User: How does an antibody grip a surface where water-loving acidic side chains sit beside greasy aromatic rings? That is the problem at this site on nicotinamidase.

Target: MDSSVRALIVVDMQPDFMEGGPLATQAGASILPSVAERMKSEDYASIVATQDWHPAGHVSFASEHNAEPFSVIDLYGHDQVLWPDHCIQGTEGAALHPDLPWQRVSAIIRKGDNPRVDSYSGFLNNWGPDGNRPPTGLAGWLRERGITHVDCCGLARDFCVKWTAEDAAAAGFETRFLWTLTRPVDDGNDDNVRADLEKAGVQVLDTAG

Starting Fv: VH: QVQLQESGPGLVKPSETLSLTCTVSGFSLINVLLHWVRQAPGKGLEWLGVIFASGATKYNTPFTSRLTISVDTSKNQFSLKLSSVTAADTAVYYCARQDILYLLHWGQGTLVTVSS VL: EIVLTQSPDFQSVTPKEKVTITCRASQSVGRRLHWYQQKPDQSPKLLIKHASDLESGIPSRFSGSGSGTDFTLTINSLEAEDAATYYCQQDKAYPLTFGQGTKLEIK

Modelled complex:
């Protein structure tokens, strides 16, 4: 209906976030068939992927702090979760998953490549040393193509997909969160994730349709 | 729904080992931390320790020689063992998960009385 | 160890009043200070996370402020159901610590 102004954002569909990977989501690989089907639909003018893309020794890695994974530190005045090493540049675990139709994607936004700054959202990095969240350029890319509506899917529901959807709404896009096409790091937080998305003006869609 | 339920004997004799389980549901164990906290009757909350996703533990200093926290992922259960108990260990014992965003989500608590 | 000191220890209050509870940390905890409500025979219930962020499902009459060492929980227009003991809690450093508690009773 309004497909000429709608984009799909496929967030971080990478093996390191799936079963067997160092930062596995809950059943992350299980959404591959449905995400592939959504990427093949006629519902979108553009499809964009994001890709977590860290140098070795990234500031977000627990190993860089001699800390337990899922600990938190203060980083530039904000809480920073310390992750297992993941999505290291050039590794197989950082590659976009081979079972998805990437030939249908118009842009790939690599994020988290600054060794000193993490990045969850496809729109904005996390806070840097100057207190700002540096843009990735995704909002401009979408606006140049007349996109006003975005659908978000991928991994992880409670971090990169959530932050991407929230930032999309804050940037003025009419934003839908394709709940069943996401999987979380911590599914015990689903109620809070849903509440935060709704507070941000994001429409949460529970049905695959 | 996230649920945590503590269970164990309500009465433990002095010098014996207090042993509790926390049965959890509604979340995966792989990426979260589990804490034990207690509250003596009429008193405040006292943190006992934590088990990390890796299986590593950290205990509050007074308990380091007496406390063991462990996990059995096949049963979705966490365990607390506190050895050599005295009447001072009488309390309501809570398990609480620390979600990936740090926040504690508490069980309902179970009273353990240490009495001869 | 980071000691949290609440004030007051006890307050008897009238419905509709504004109530303020303070928590002072012995060293900076940044924003890693949380507020809990505990009613008799119940587990603690999270009210305010990260100094000022209202937990989902908590009435808007609750608010929190502060950073570093000085924090405030405010109940703006107390209701009878708010009679409880309130605790601050920090997770900046191990061991996790709690304030000694503030008991609110309704007149």
């Amino acid at each position: 209906m309004d497909s000429s102004v709608r984009a799909l954002i496929v967030v971080d569909m990478q093996p390191d976030f799936m079963e067997g990977g160092p930062l596995a989501t809950q059943a992350g690989a299980s959404i591959l068939p449905s995400v592939a089907e959504r990427m093949k639909s006629e519902d979108y003018a553009s499809i964009v992927a994001t890709q977590d893309w860290h140098p070795a020794g990234h500031v977000s890695f627990a190993s860089e702090h001699n800390a337990e994974p899922f600990s938190v530190i203060d980083l530039y005045g904000h809480d920073q979760v310390l992750w297992p090493d993941h999505c290291i540049q050039g590794t197989e675990g950082a590659a976009l998953h081979p079972d998805l139709p990437w030939q249908r994607v118009s842009a790939i936004i690599r994020k988290g490549d600054n060794p000193r700054v993490d990045s969850y959202s496809g729109f904005l990095n996390n806070w840097g040393p100057d207190g700002n969240r540096p843009p990735t350029g995704l909002a401009g890319w979408l606006r140049e193509r007349g996109i006003t509506h975005v659908d978000c899917c991928g991994l992880a529901r409670d971090f990169c997909v959530k932050w991407t959807a929230e930032d999309a709404a804050a940037a003025g896009f009419e934003t839908r969160f394709l709940w069943t096409l996401t999987r979380p790091v911590d599914d015990g937080n689903d109620d809070n994730v849903r509440a935060d998305l709704e507070k941000a003006g994001v429409q949460v869609l529970d049905t695959a349709g | 729904q996230v649920q945590l339920q503590e269970s164990g004997p309500g009465l433990v004799k002095p010098s014996e080992t207090l042993s509790l389980t926390c049965t959890v549901s509604g979340f995966s164990l792989i990426n979260v931390l589990l804490h034990w906290v207690r509250q003596a009757p009429g008193k405040g909350l006292e943190w006992l320790g934590v088990i990390f996703a890796s299986g590593a533990t950290k205990y509050n200093t007074p308990f380091t020689s007496r406390l063991t926290i462990s996990v059995d992922t096949s049963k979705n259960q966490f365990s607390l063992k506190l050895s050599s108990v005295t009447a001072a260990d009488t309390a309501v014992y809570y398990c609480a998960r620390q979600d990936i965003l740090y926040l504690l989500h508490w069980g309902q608590g179970t009273l353990v009385t240490v009495s001869s | 160890e980071i000691v949290l000191t609440q004030s007051p220890d006890f307050q008897s209050v009238t419905p509709k009043e504004k109530v303020t509870i303070t928590c002072r940390a012995s060293q900076s905890v940044g924003r890693r200070l949380h507020w809990y409500q505990q009613k008799p025979d119940q587990s603690p219930k999270l009210l305010i996370k990260h100094a000022s962020d209202l937990e989902s499902g908590i009435p808007s009459r609750f608010s929190g402020s502060g950073s570093g060492t000085d924090f405030t929980l405010t109940i703006n227009s107390l209701e009878a159901e708010d009679a409880a003991t309130y605790y601050c809690q920090q997770d900046k450093a191990y061991p996790l610590t709690f304030g000694q508690g503030t008991k609110l009773e309704i007149k």

Reply: Comparing mutants helps, though all structures and outcomes here are computed rather than measured. Antibody residues carry HC or LC, for heavy or light chain, and all others are the target's. Numbering is sequential along each chain.

User: HC Y102->L and LC R32->W replace residues that both touch V72 and D79. Is this mutant predicted to bind more strongly than the start?

Reply: No, more weakly. It has no reliable pose, so contacts cannot explain why.

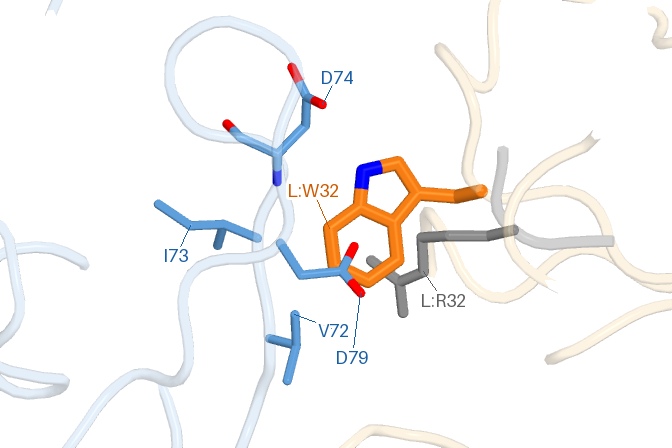
LC R32->W near V72 and D79, with the old side chain gray, the new orange and target residues blue. In every panel, a dashed line is a polar contact in that particular model; the description keeps to bonds found in a majority of the models.

User: HC R97->S replaces a salt-bridge partner of D186, and HC I100->N a side chain against F70, W83 and F159. Does predicted binding drop?

Reply: Yes, it drops. The pose is uncertain, but losing either the charge pair or the hydrophobic packing could be responsible.

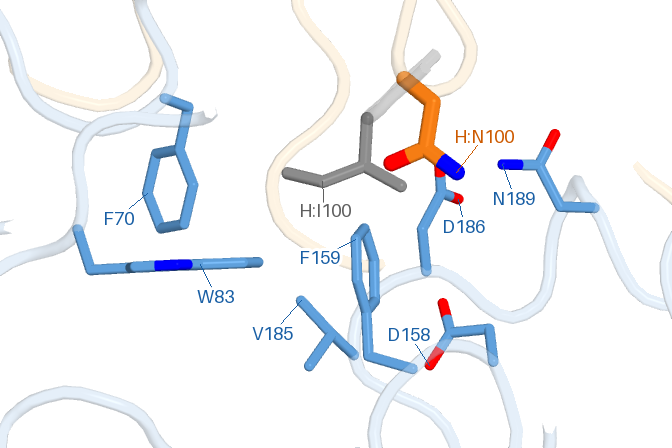
HC I100->N, laid onto the earlier pose, near F70, W83 and F159.

User: HC V32->H alters a residue grazing D186, while HC I100->K alters that same aromatic contact. Does this retain, exceed or fall short of the start's binding?

Reply: It is predicted to fall short, so the start remains the current lead. No dependable pose emerges, though lysine plausibly suits a greasy patch poorly.

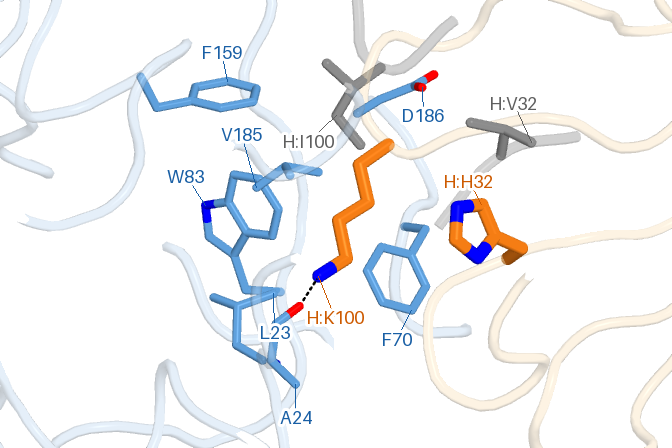
HC I100->K and HC V32->H near F70, W83, F159 and D186.

User: LC G30 has no steady target contact. Is LC G30->R a stronger binder?

Reply: Yes, it is predicted stronger and becomes the current lead. This CDR-L1 arginine forms a salt bridge with D74 and a hydrogen bond to the G77 backbone. LC R32 trades its V72 backbone bond for a salt bridge with D79. Positive charge seems to complement this acidic pair.

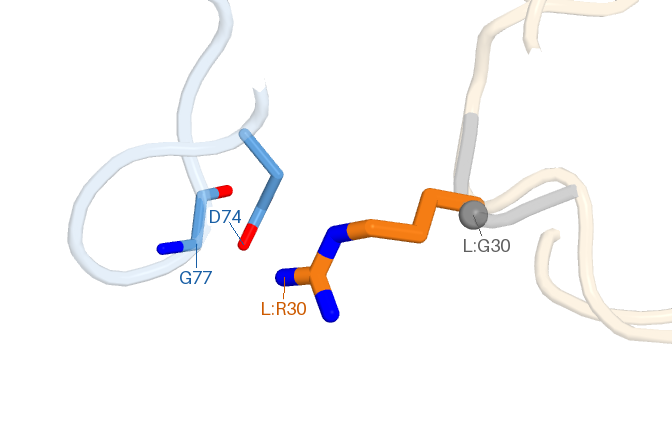
LC G30->R near D74 and G77.

User: HC D99 brushes D186 and N189, and LC E55 brushes N192. Does binding drop with HC D99->T and LC E55->N?

Reply: No, predicted binding climbs sharply, and both changes are kept. HC T99 rests against N189, LC N55 hydrogen-bonds to N192, and HC Y102 gains a bond to N189. Removing negative charges near an acidic surface probably eases repulsion, though neither change is isolated.

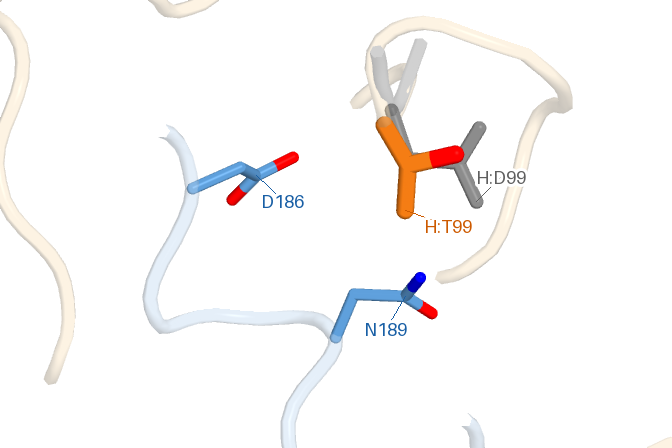
HC D99->T near D186 and N189.

User: HC F52, in CDR-H2, lies against E68. How does HC F52->Y compare with the current lead?

Reply: It retains about the same predicted binding and is not kept. The ring still meets E68, and the hydroxyl apparently adds little.

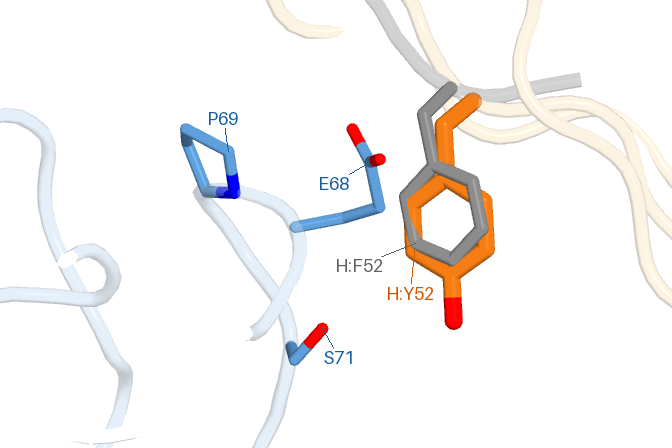
HC F52->Y near E68, P69 and S71.

User: HC I30 skims A24 and Q26, while LC R32 touches V72 and pairs with D79. Is HC I30->Y with LC R32->V stronger?

Reply: No, it is predicted far weaker. HC Y30 reaches A24, but LC V32 hardly meets D79, and HC S28 and HC N31 lose hydrogen bonds to Q26 and V185, respectively. Both the missing salt bridge and a disturbed CDR-H1 may contribute.

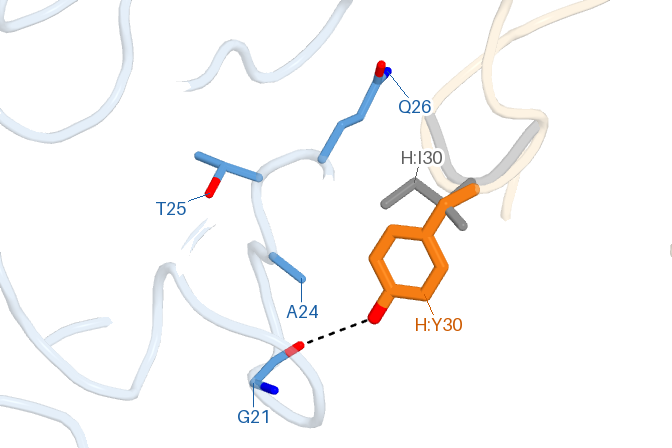
HC I30->Y near A24 and Q26.

User: HC S54 hydrogen-bonds to E68, and LC R30 now pairs with D74 and D79. Does binding drop with HC S54->Y and LC R30->Y?

Reply: Yes, predicted binding drops steeply. HC Y54 lies on P69 and LC Y30 on D74, but those polar links are gone. A neutral ring probably cannot replace arginine beside the aspartates, although the changes are not separated.

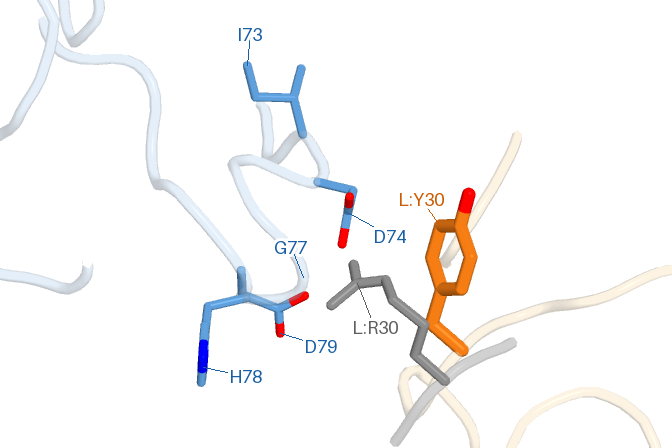
LC R30->Y near D74, G77 and D79.

User: Does HC S54->F alone, replacing that partner of E68, match the current lead's binding?

Reply: It is predicted to roughly match it, so the lead stays. Packing against P69 and P84 may offset the lost hydrogen bond. That tolerance for a ring points toward LC R30->Y as the previous mutant's main problem.

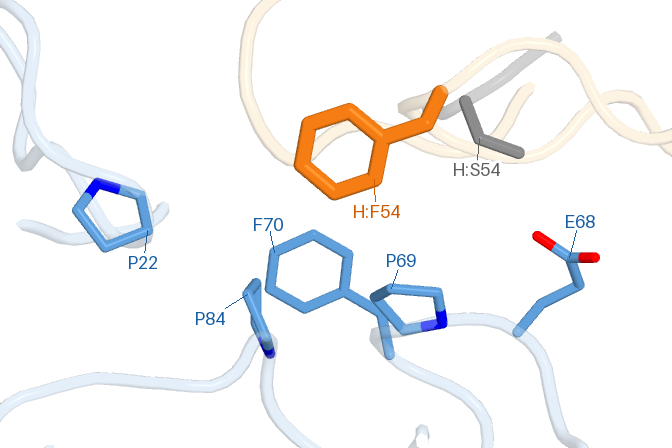
HC S54->F near E68, P69 and P84.

User: HC S28 hydrogen-bonds to Q26, and HC Y102 to N189. Is HC S28->R with HC Y102->H stronger?

Reply: No, it is modelled as weaker. HC R28 finds no steady partner, HC H102 touches V72 instead, and HC N31 loses its bonds to the A24 and V185 backbones. The thinner hydrogen-bond network is a likely cause.

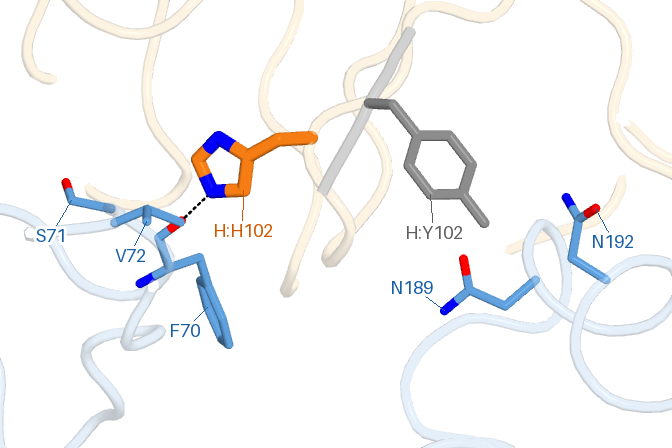
HC Y102->H near V72, N189 and N192.

User: HC F27, in CDR-H1, only grazes D187. Does HC F27->L lower binding?

Reply: No, predicted binding holds steady, and the lead is unchanged. Leucine settles against D187, apparently to little benefit.

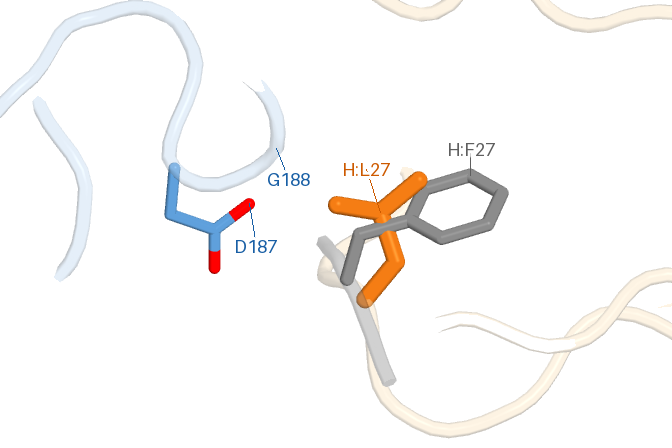
HC F27->L near D187 and G188.

User: HC I30->L alters the light contact with A24 and Q26, and HC F52->Y the ring on E68. Where does this mutant stand?

Reply: It roughly retains the current lead's predicted binding and is not adopted. HC L30 skims F70 and HC Y52 stays on E68, so both conservative changes seem tolerated.

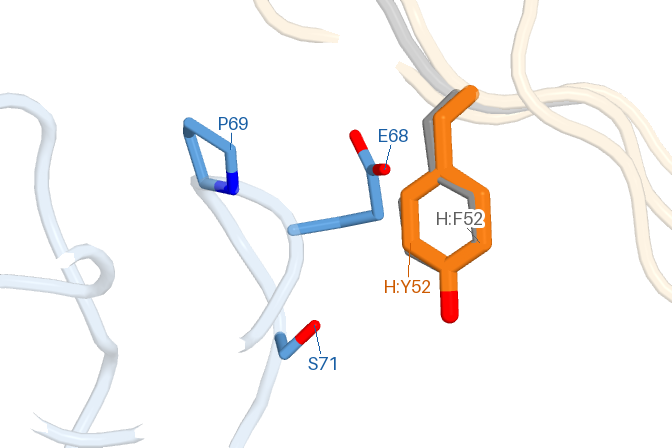
HC F52->Y beside E68, P69 and S71.

User: HC A53 touches F70, while HC L103 has no steady target contact. Is HC A53->P with HC L103->I stronger?

Reply: Yes, it is predicted stronger and becomes the current lead. HC P53 still meets F70 and HC I103 still lacks a partner, so contacts do not explain the gain. Either change might favor a useful loop shape.

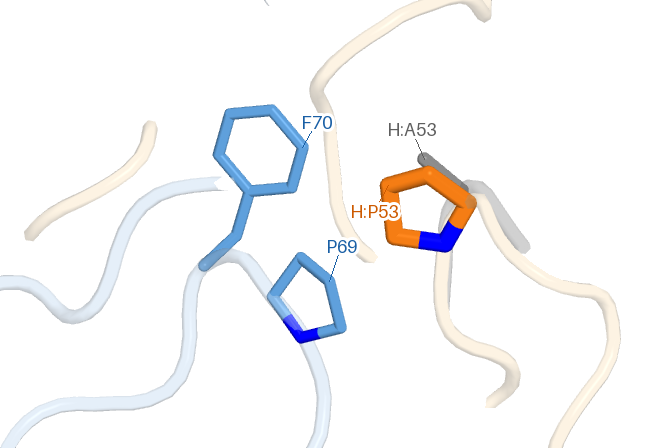
HC A53->P near P69 and F70.

User: HC F52 rests on E68, and HC L104 brushes G188, N189 and N192. Does binding drop with HC F52->N and HC L104->N?

Reply: Yes, computed binding drops sharply. HC N104 hydrogen-bonds to the G188 backbone, but HC N52 scarcely reaches E68 and P69, and HC Y102 loses its packing against N189. The new bond apparently cannot repay the lost packing.

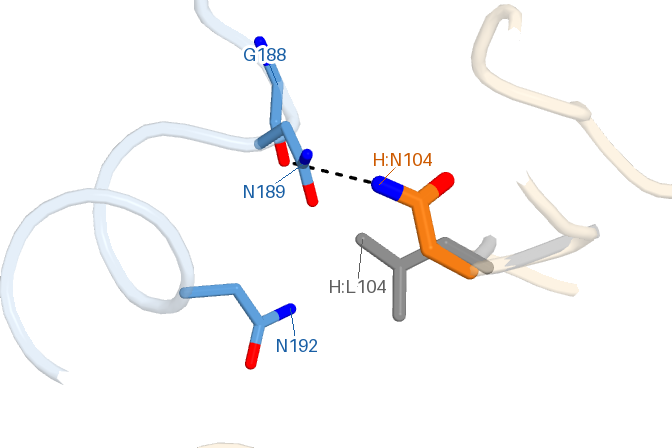
HC L104->N near G188, N189 and N192.

User: HC I30 now sits against Q26. Does HC I30->V retain, exceed or fall short of the current lead's binding?

Reply: It is expected to retain it, and the lead stands. Valine only grazes Q26, suggesting that this contact matters little.

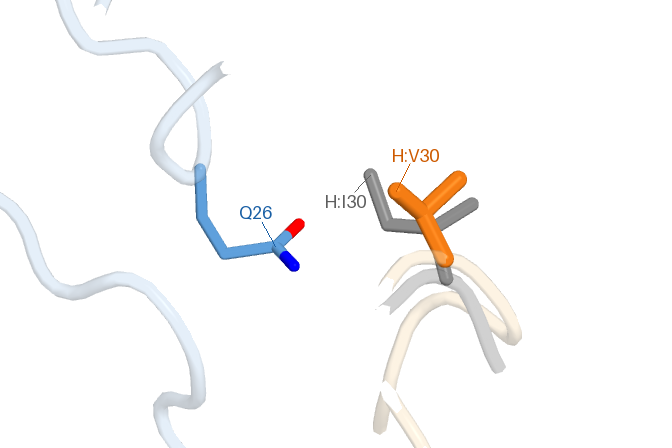
HC I30->V near Q26.

User: Which design is best overall?

Reply: The one carrying HC A53->P, HC D99->T, HC L103->I, LC G30->R and LC E55->N. It is predicted to bind far better than the start, with a confidently modelled interface.

Its sequence: VH: QVQLQESGPGLVKPSETLSLTCTVSGFSLINVLLHWVRQAPGKGLEWLGVIFPSGATKYNTPFTSRLTISVDTSKNQFSLKLSSVTAADTAVYYCARQTILYILHWGQGTLVTVSS VL: EIVLTQSPDFQSVTPKEKVTITCRASQSVRRRLHWYQQKPDQSPKLLIKHASDLNSGIPSRFSGSGSGTDFTLTINSLEAEDAATYYCQQDKAYPLTFGQGTKLEIK

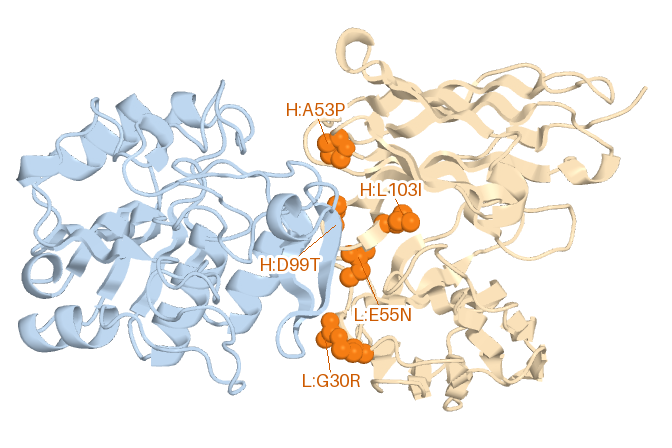
The whole final complex, with the target pale blue, the binder pale orange and side chains differing from the start as orange spheres.

User: What does this target want from a binder?

Reply: The predictions favor a hydrophobic center, with HC I100 against F70, V81, W83, F159 and V185. Around it they favor arginines facing acids: LC R30 at D74 and D79, LC R32 beside D79, and HC R97 at D186 and D187. Only LC R30 shows its benefit as a lone change.

Near N189 and N192 they favor neutral polar side chains, namely HC T99, HC Y102 and LC N55, while HC N31 bonds to the backbone of A24 and V185. They also favor an aromatic ring at HC position 52, and HC P53 together with HC I103. HC positions 27, 30 and 54 allow some variation.

Judging from paired changes, they disfavor acids at HC position 99 and LC position 55, removing those arginines, putting polar or charged side chains at HC position 100, and trading the packing at HC positions 52 and 104 for asparagines.